# A nanobody against a Cytophagales response regulator

Target, a response regulator from Cytophagales (possibly one domain of it): MKSLYHVLIAEDDPFIRKVLRQTLKDDFDVVTKENGIEAVSWLEEGNPVDIILSDIQMPHLDGKGLIRTLRASPLFHKMPIIILSTYSDSATRIDFLKLGADDYVVKPFNPIEVKAKIMAVLRRAEANNPGSAS

Starting nanobody, numbered sequentially along the chain: QVQLQESGGGLVQAGGSLRLSCAASGRTDSTAMDGWFRQAPGKEREFVAAVFLRDGSTYNADSVKGRFTISRDNAKNTVSLQMNSLKPEDTAVYYCAALVLDYSRGTTKTYWGQGTQVTVSS

The site on the target combined helical residues, including Phe15, Ile16, Val19, Gln22 and Pro111, with loops bearing Asp13, Thr86, Tyr87 and Lys107 through Asn110. Every structure and outcome here reflects a model's prediction, and nothing was measured in a laboratory. Each variant was made from, and compared with, the best design so far.

## The hydrophobic center and its borders

The first variant, F52K/L99R, changed the binder's Phe52 in CDR2, which lay against target Phe109 and Pro111, and its Leu99 in CDR3, which touched target Phe15 and Ile16. It was predicted to bind far more weakly, and no reliable pose emerged. Burying positive charges against nonpolar side chains probably cost too much.

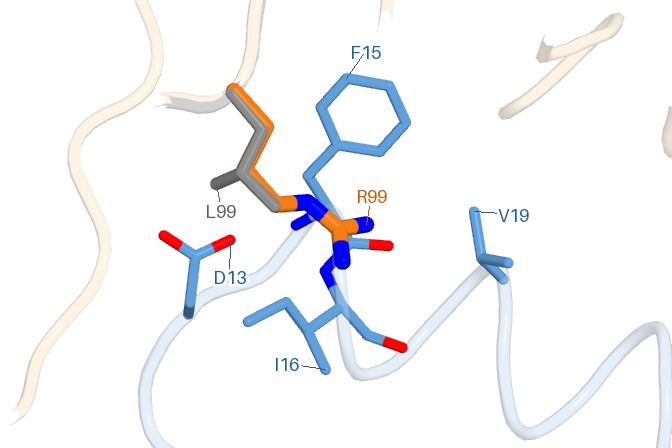
L99R overlaid on the earlier pose near target Phe15 and Ile16, with the old side chain gray, the new one orange and target residues blue. In every panel, a dashed line is a polar contact in that particular model; a bond that most other predictions lack is treated as absent in the text.

G35R/F52L/L99I altered the same two positions along with the binder's Gly35, which grazed target Phe15. This was computed to be highly unfavorable and gave no dependable pose. Arginine may not have fitted where glycine sat, though the two hydrophobic swaps could also have spoiled the fit.

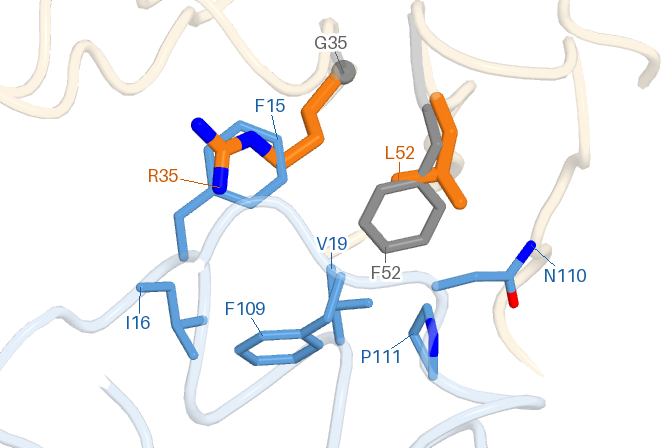
F52L and G35R overlaid on the earlier pose near target Phe15, Phe109 and Pro111.

In D34Y/R54H, the binder lost Asp34, which brushed target Phe15, and Arg54, which rested on target Pro108 and hydrogen-bonded to its backbone. The pair was predicted to be neutral. Tyr34 and His54 made only faint contact, while binder Thr108 gained target Ile16 and Lys107. The arginine's bond seemed dispensable here.

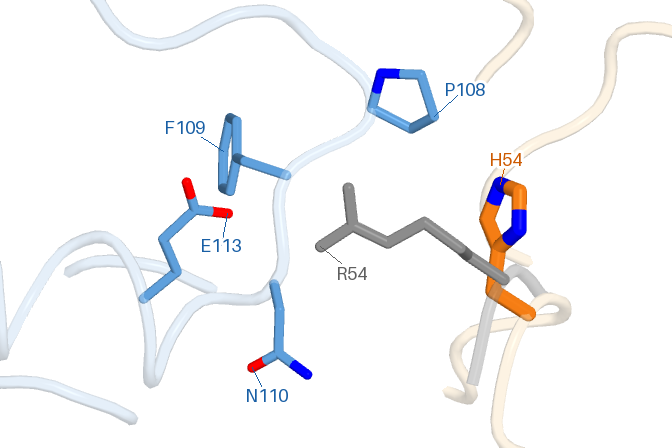
R54H beside target Pro108, Phe109 and Asn110.

R105L/G106N replaced binder residues whose backbones hydrogen-bonded to target Tyr87 and Thr86, respectively. Predicted binding stayed about the same. Leu105 lost its bond, but Asn106 bonded to target Ser85 and Thr86 and packed against Gln57 and Tyr87, perhaps offsetting the loss.

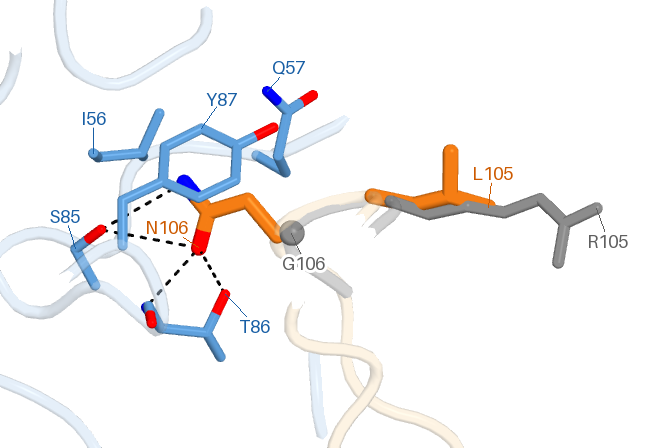
G106N and R105L near target Gln57, Ser85, Thr86 and Tyr87.

M33L/R54S changed the binder's Met33 in CDR1, which touched target Phe15 and Val19, and Arg54, the partner of target Pro108. The variant was inferior by the score, with an uncertain pose. Shorter side chains may have loosened both contacts, but their effects could not be separated.

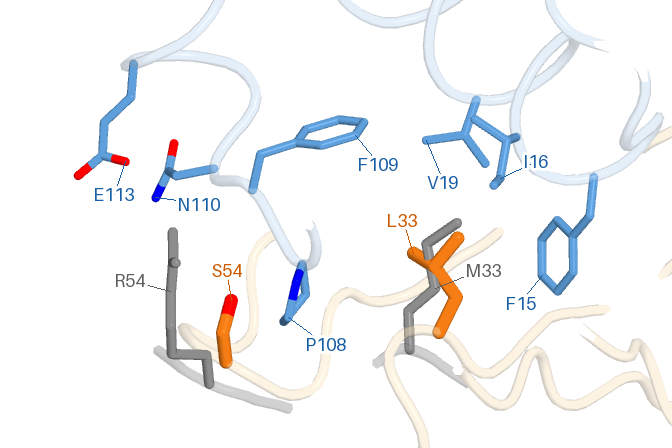
M33L and R54S near target Phe15, Val19 and Pro108.

F52Q/A97D/L99H returned to the binder's Phe52 and Leu99 and included Ala97, another neighbor of target Phe15. It was predicted to be strongly deleterious, and the model could not place it confidently. Polar groups likely paid to shed their water without finding partners on this greasy surface.

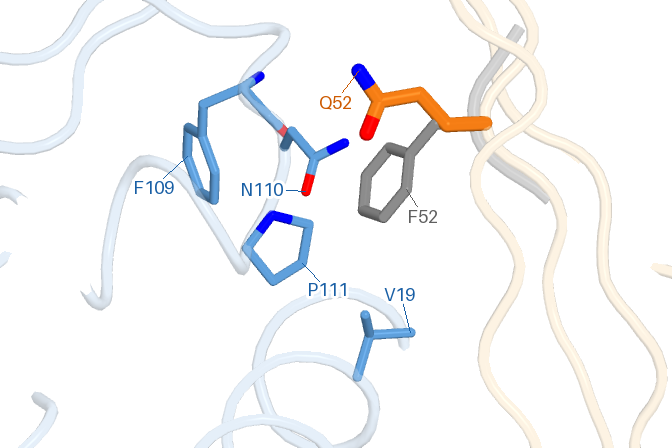
F52Q overlaid on the earlier pose near target Phe109 and Pro111.

## The polar rim and the edge of the helix

L101D/D102H/T110Y involved three binder residues in CDR3. Leu101 touched target Thr86, Lys107 and Pro108, Asp102 skimmed Thr86, and Thr110 bonded to target Asp13 while packing against Phe15. Much weaker binding was predicted, without a trustworthy pose. Lost leucine packing or crowding by tyrosine could have been responsible.

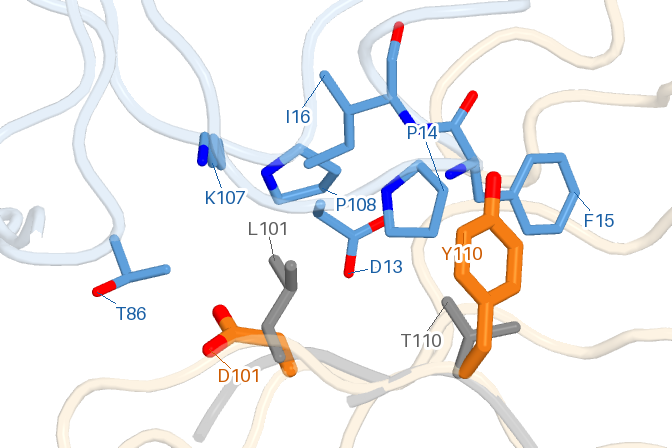
L101D and T110Y overlaid on the earlier pose near target Asp13, Phe15, Thr86 and Pro108.

S57T/K109Y exchanged the binder's Ser57, hydrogen-bonded to target Asn110, and Lys109, which scarcely reached target Asp13. The changes were predicted to be neutral. Both new residues made only marginal contact, suggesting that the serine's bond contributed little.

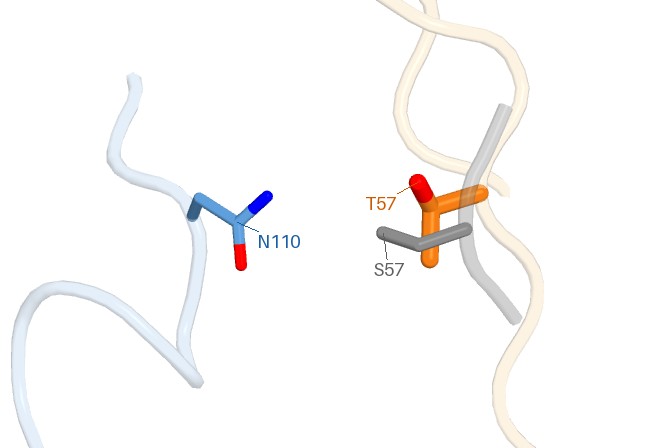
S57T beside target Asn110.

A32S/Y59F came next. Binder Ala32 grazed target Pro108, while binder Tyr59 touched target Thr23 and Pro111 and bonded to Asn110. The variant was predicted to bind more tightly and became the best design so far. Ser32 remained peripheral, Phe59 gave up the bond and settled against target Val19 and Pro111, and binder Thr108 gained target Ile16. Nonpolar packing may have suited position 59 better, although the serine could have helped.

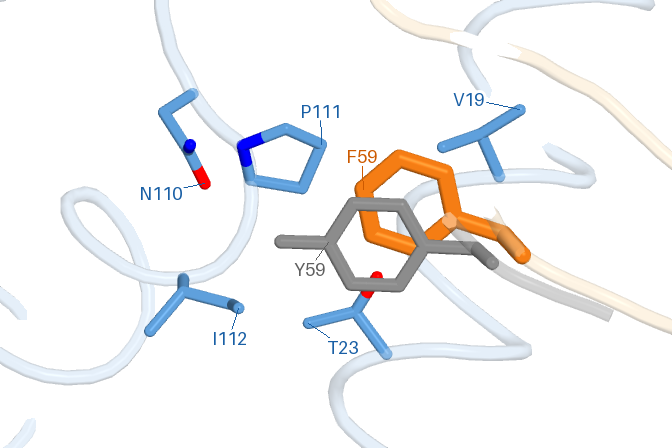
Y59F among target Val19, Thr23, Asn110 and Pro111.

M33L/S104R changed the binder's Met33, now touching target Phe15, Val19 and Pro111, and Ser104, at the fringe of target Tyr87. It was computed to be unfavorable. Leu33 kept only Phe15, and Arg104 added no firm contact. In this setting, leucine apparently covered less of the patch than flexible methionine.

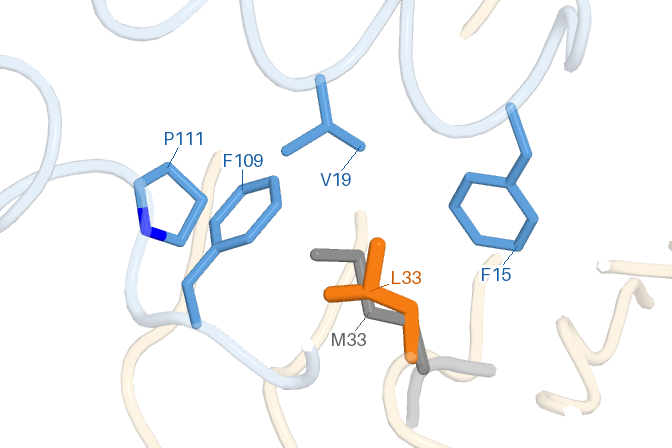
M33L near target Phe15, Val19 and Pro111.

In F59L/Y103G/R105H, binder Phe59 had lain against target Val19 and Pro111, binder Tyr103 against target Thr86, and binder Arg105 had made a backbone bond to target Tyr87. Superior by the score, this variant became the best design so far. Leu59 touched target Val19 and Gln22, Gly103 made little contact, and His105 kept the backbone bond. Binder Phe52 shifted toward target Val19 and Pro111, and binder Met33 gained target Ile16. Repacking of the center may have outweighed a lost bond from binder Thr108 to target Asp13.

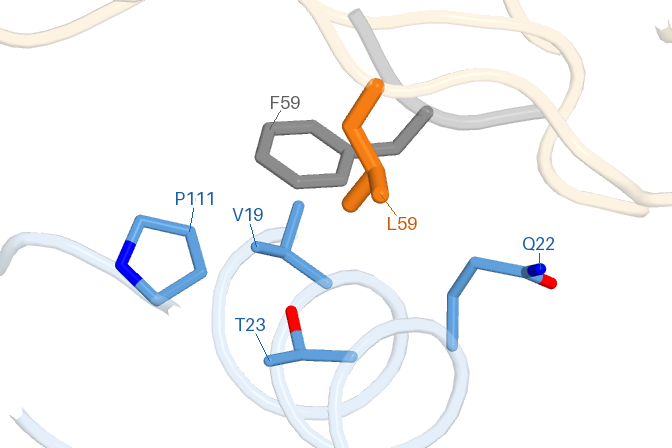
F59L near target Val19, Gln22, Thr23 and Pro111.

## CDR3 along the target's loops

D102T/T107A/T110I replaced the binder's Asp102, barely in reach of target Thr86, Thr107, which touched target Gln57, and Thr110, the partner of target Asp13 and Phe15. The combination was computed to be very unfavorable and yielded no convincing pose. Isoleucine, like tyrosine earlier, could not reproduce threonine's geometry for bonding to Asp13, a plausible shared cause.

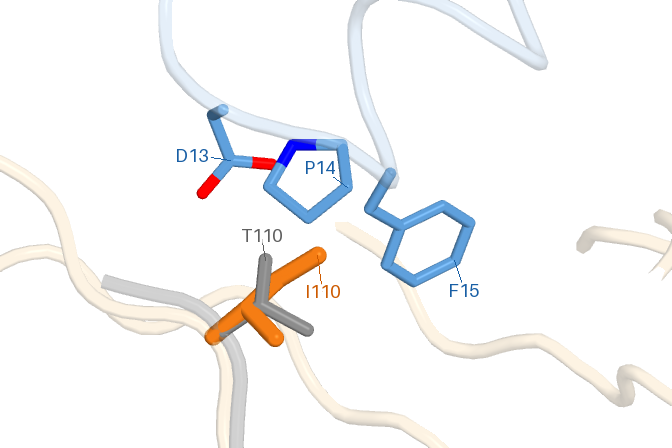
T110I overlaid on the earlier pose near target Asp13, Pro14 and Phe15.

D34G/L101Y changed the binder's Asp34, marginal to target Phe15, and Leu101, which touched target Thr86, Lys107 and Pro108. A neutral effect was predicted. Gly34 stayed marginal and Tyr101 kept Thr86 and Pro108, so this edge seemed to have room for a ring.

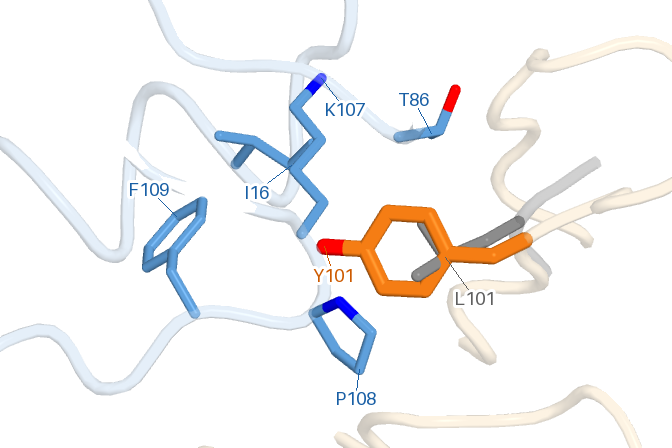
L101Y near target Thr86, Lys107 and Pro108.

M33L/G106P/T108R altered the binder's Met33, on target Phe15, Ile16 and Val19, its Gly106, backbone-bonded to target Tyr87, and its Thr108, on target Ile16. It was predicted to bind more weakly. Leu33 lost Ile16, while Pro106 packed against Tyr87 and bonded to target Thr86 through its backbone. Arg108 formed salt bridges with target Glu11, Asp12 and Asp55 but approached target Lys107. Repulsion and the cost of burying charge may have canceled those gains.

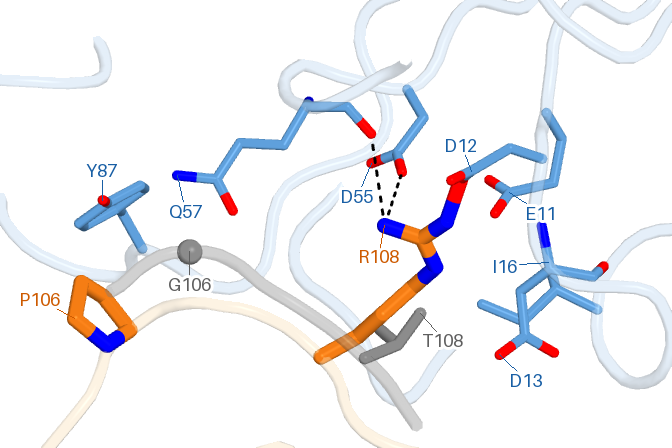
T108R and G106P near target Glu11, Asp12, Asp55 and Tyr87.

## CDR1 between Phe15 and Pro108

T31N/M33L paired a change at binder Thr31, which had no steady contact, with one at Met33, still on target Phe15, Ile16 and Val19. It was predicted to be beneficial and became the best design so far. Asn31 reached target Pro108, and Leu33 touched target Phe15, Phe109 and Pro111. Binder Phe52 moved to target Phe109 and Asn110, and binder Arg45 gained a backbone bond to target Lys18. Since M33L had appeared in three inferior variants, its value probably depended on its neighbors, with Asn31 perhaps repositioning the loop.

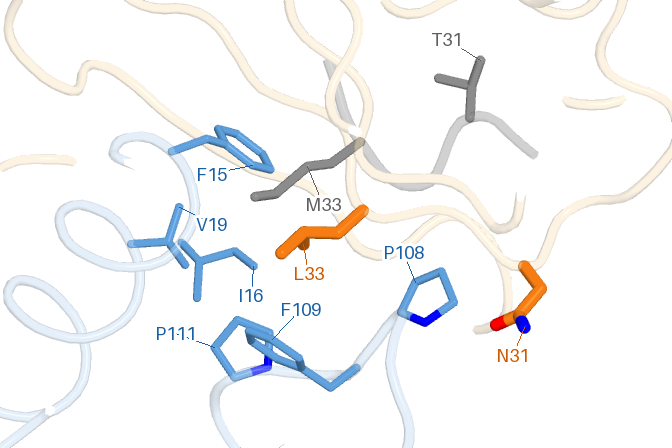
M33L and T31N near target Phe15, Pro108, Phe109 and Pro111.

S32L/L33F enlarged the binder's Ser32, which grazed target Pro108, and Leu33, seated on target Phe15, Phe109 and Pro111. The variant was far inferior by the score. Leu32 packed against Pro108 and Phe33 added target Val19, but binder Asn31 and Arg45 lost their contacts. The extra bulk may have displaced the loop, though the contacts hardly explained so large a drop.

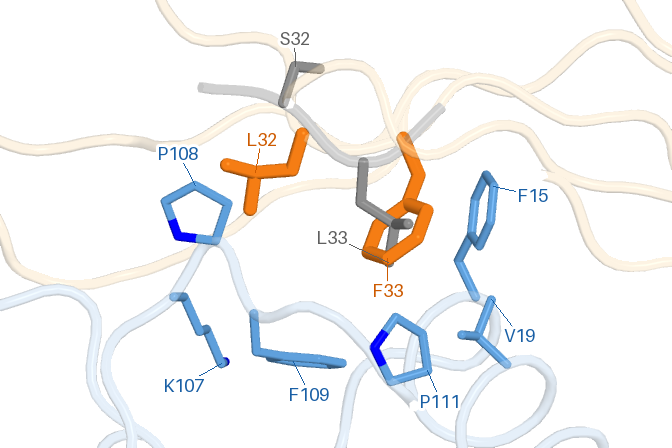
L33F and S32L near target Phe15, Val19, Pro108 and Phe109.

N31I/L33N/V100T changed the binder's Asn31 and Val100, which respectively touched and skimmed target Pro108, plus Leu33 on the hydrophobic patch. It was predicted to be deleterious. Ile31 and Thr100 had no steady contact, and Asn33 kept only target Phe15. A polar side chain probably suited that patch poorly.

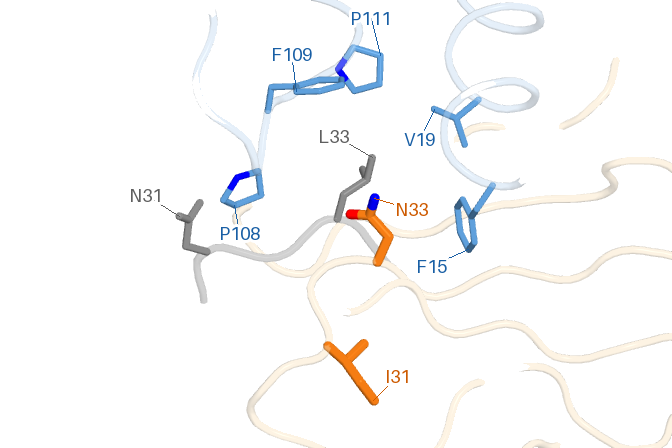
L33N and N31I near target Phe15, Pro108, Phe109 and Pro111.

## The whole interface

The best design overall carried T31N/A32S/M33L/Y59L/Y103G/R105H. It was predicted to bind far more tightly than the starting nanobody, with moderate confidence in its interface.

Final sequence: QVQLQESGGGLVQAGGSLRLSCAASGRTDSNSLDGWFRQAPGKEREFVAAVFLRDGSTLNADSVKGRFTISRDNAKNTVSLQMNSLKPEDTAVYYCAALVLDGSHGTTKTYWGQGTQVTVSS

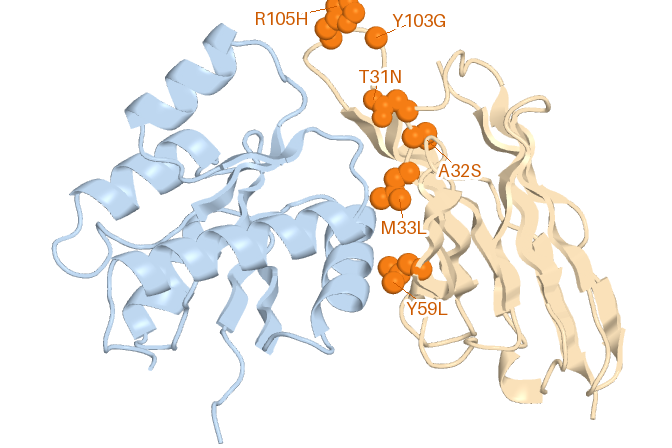
The final complex, with the target pale blue, the binder pale orange and the changed side chains as orange spheres.

The predictions favored nonpolar coverage of target Phe15, Ile16, Val19 and Pro108 through Pro111. On the binder, that meant leucine at 33 when accompanied by Asn31, Phe52, leucine at 59, small Ala97 and Leu99, supported by framework Phe37, Phe47 and Trp112. Around this center, the best design kept binder Thr110 bonded to target Asp13, binder Asp55 and Ser57 to target Asn110, binder Asp62 to target Lys25, and the backbone of binder Gly106 to target Thr86 and Tyr87. Binder positions 34 and 105 tolerated varied side chains.

The predictions disfavored variants that put charged or polar groups in the center, enlarged binder positions 32, 33 and 35, or replaced Thr110. Because every variant combined changes, these preferences remained inferences, and added contacts or salt bridges alone did not ensure tighter predicted binding.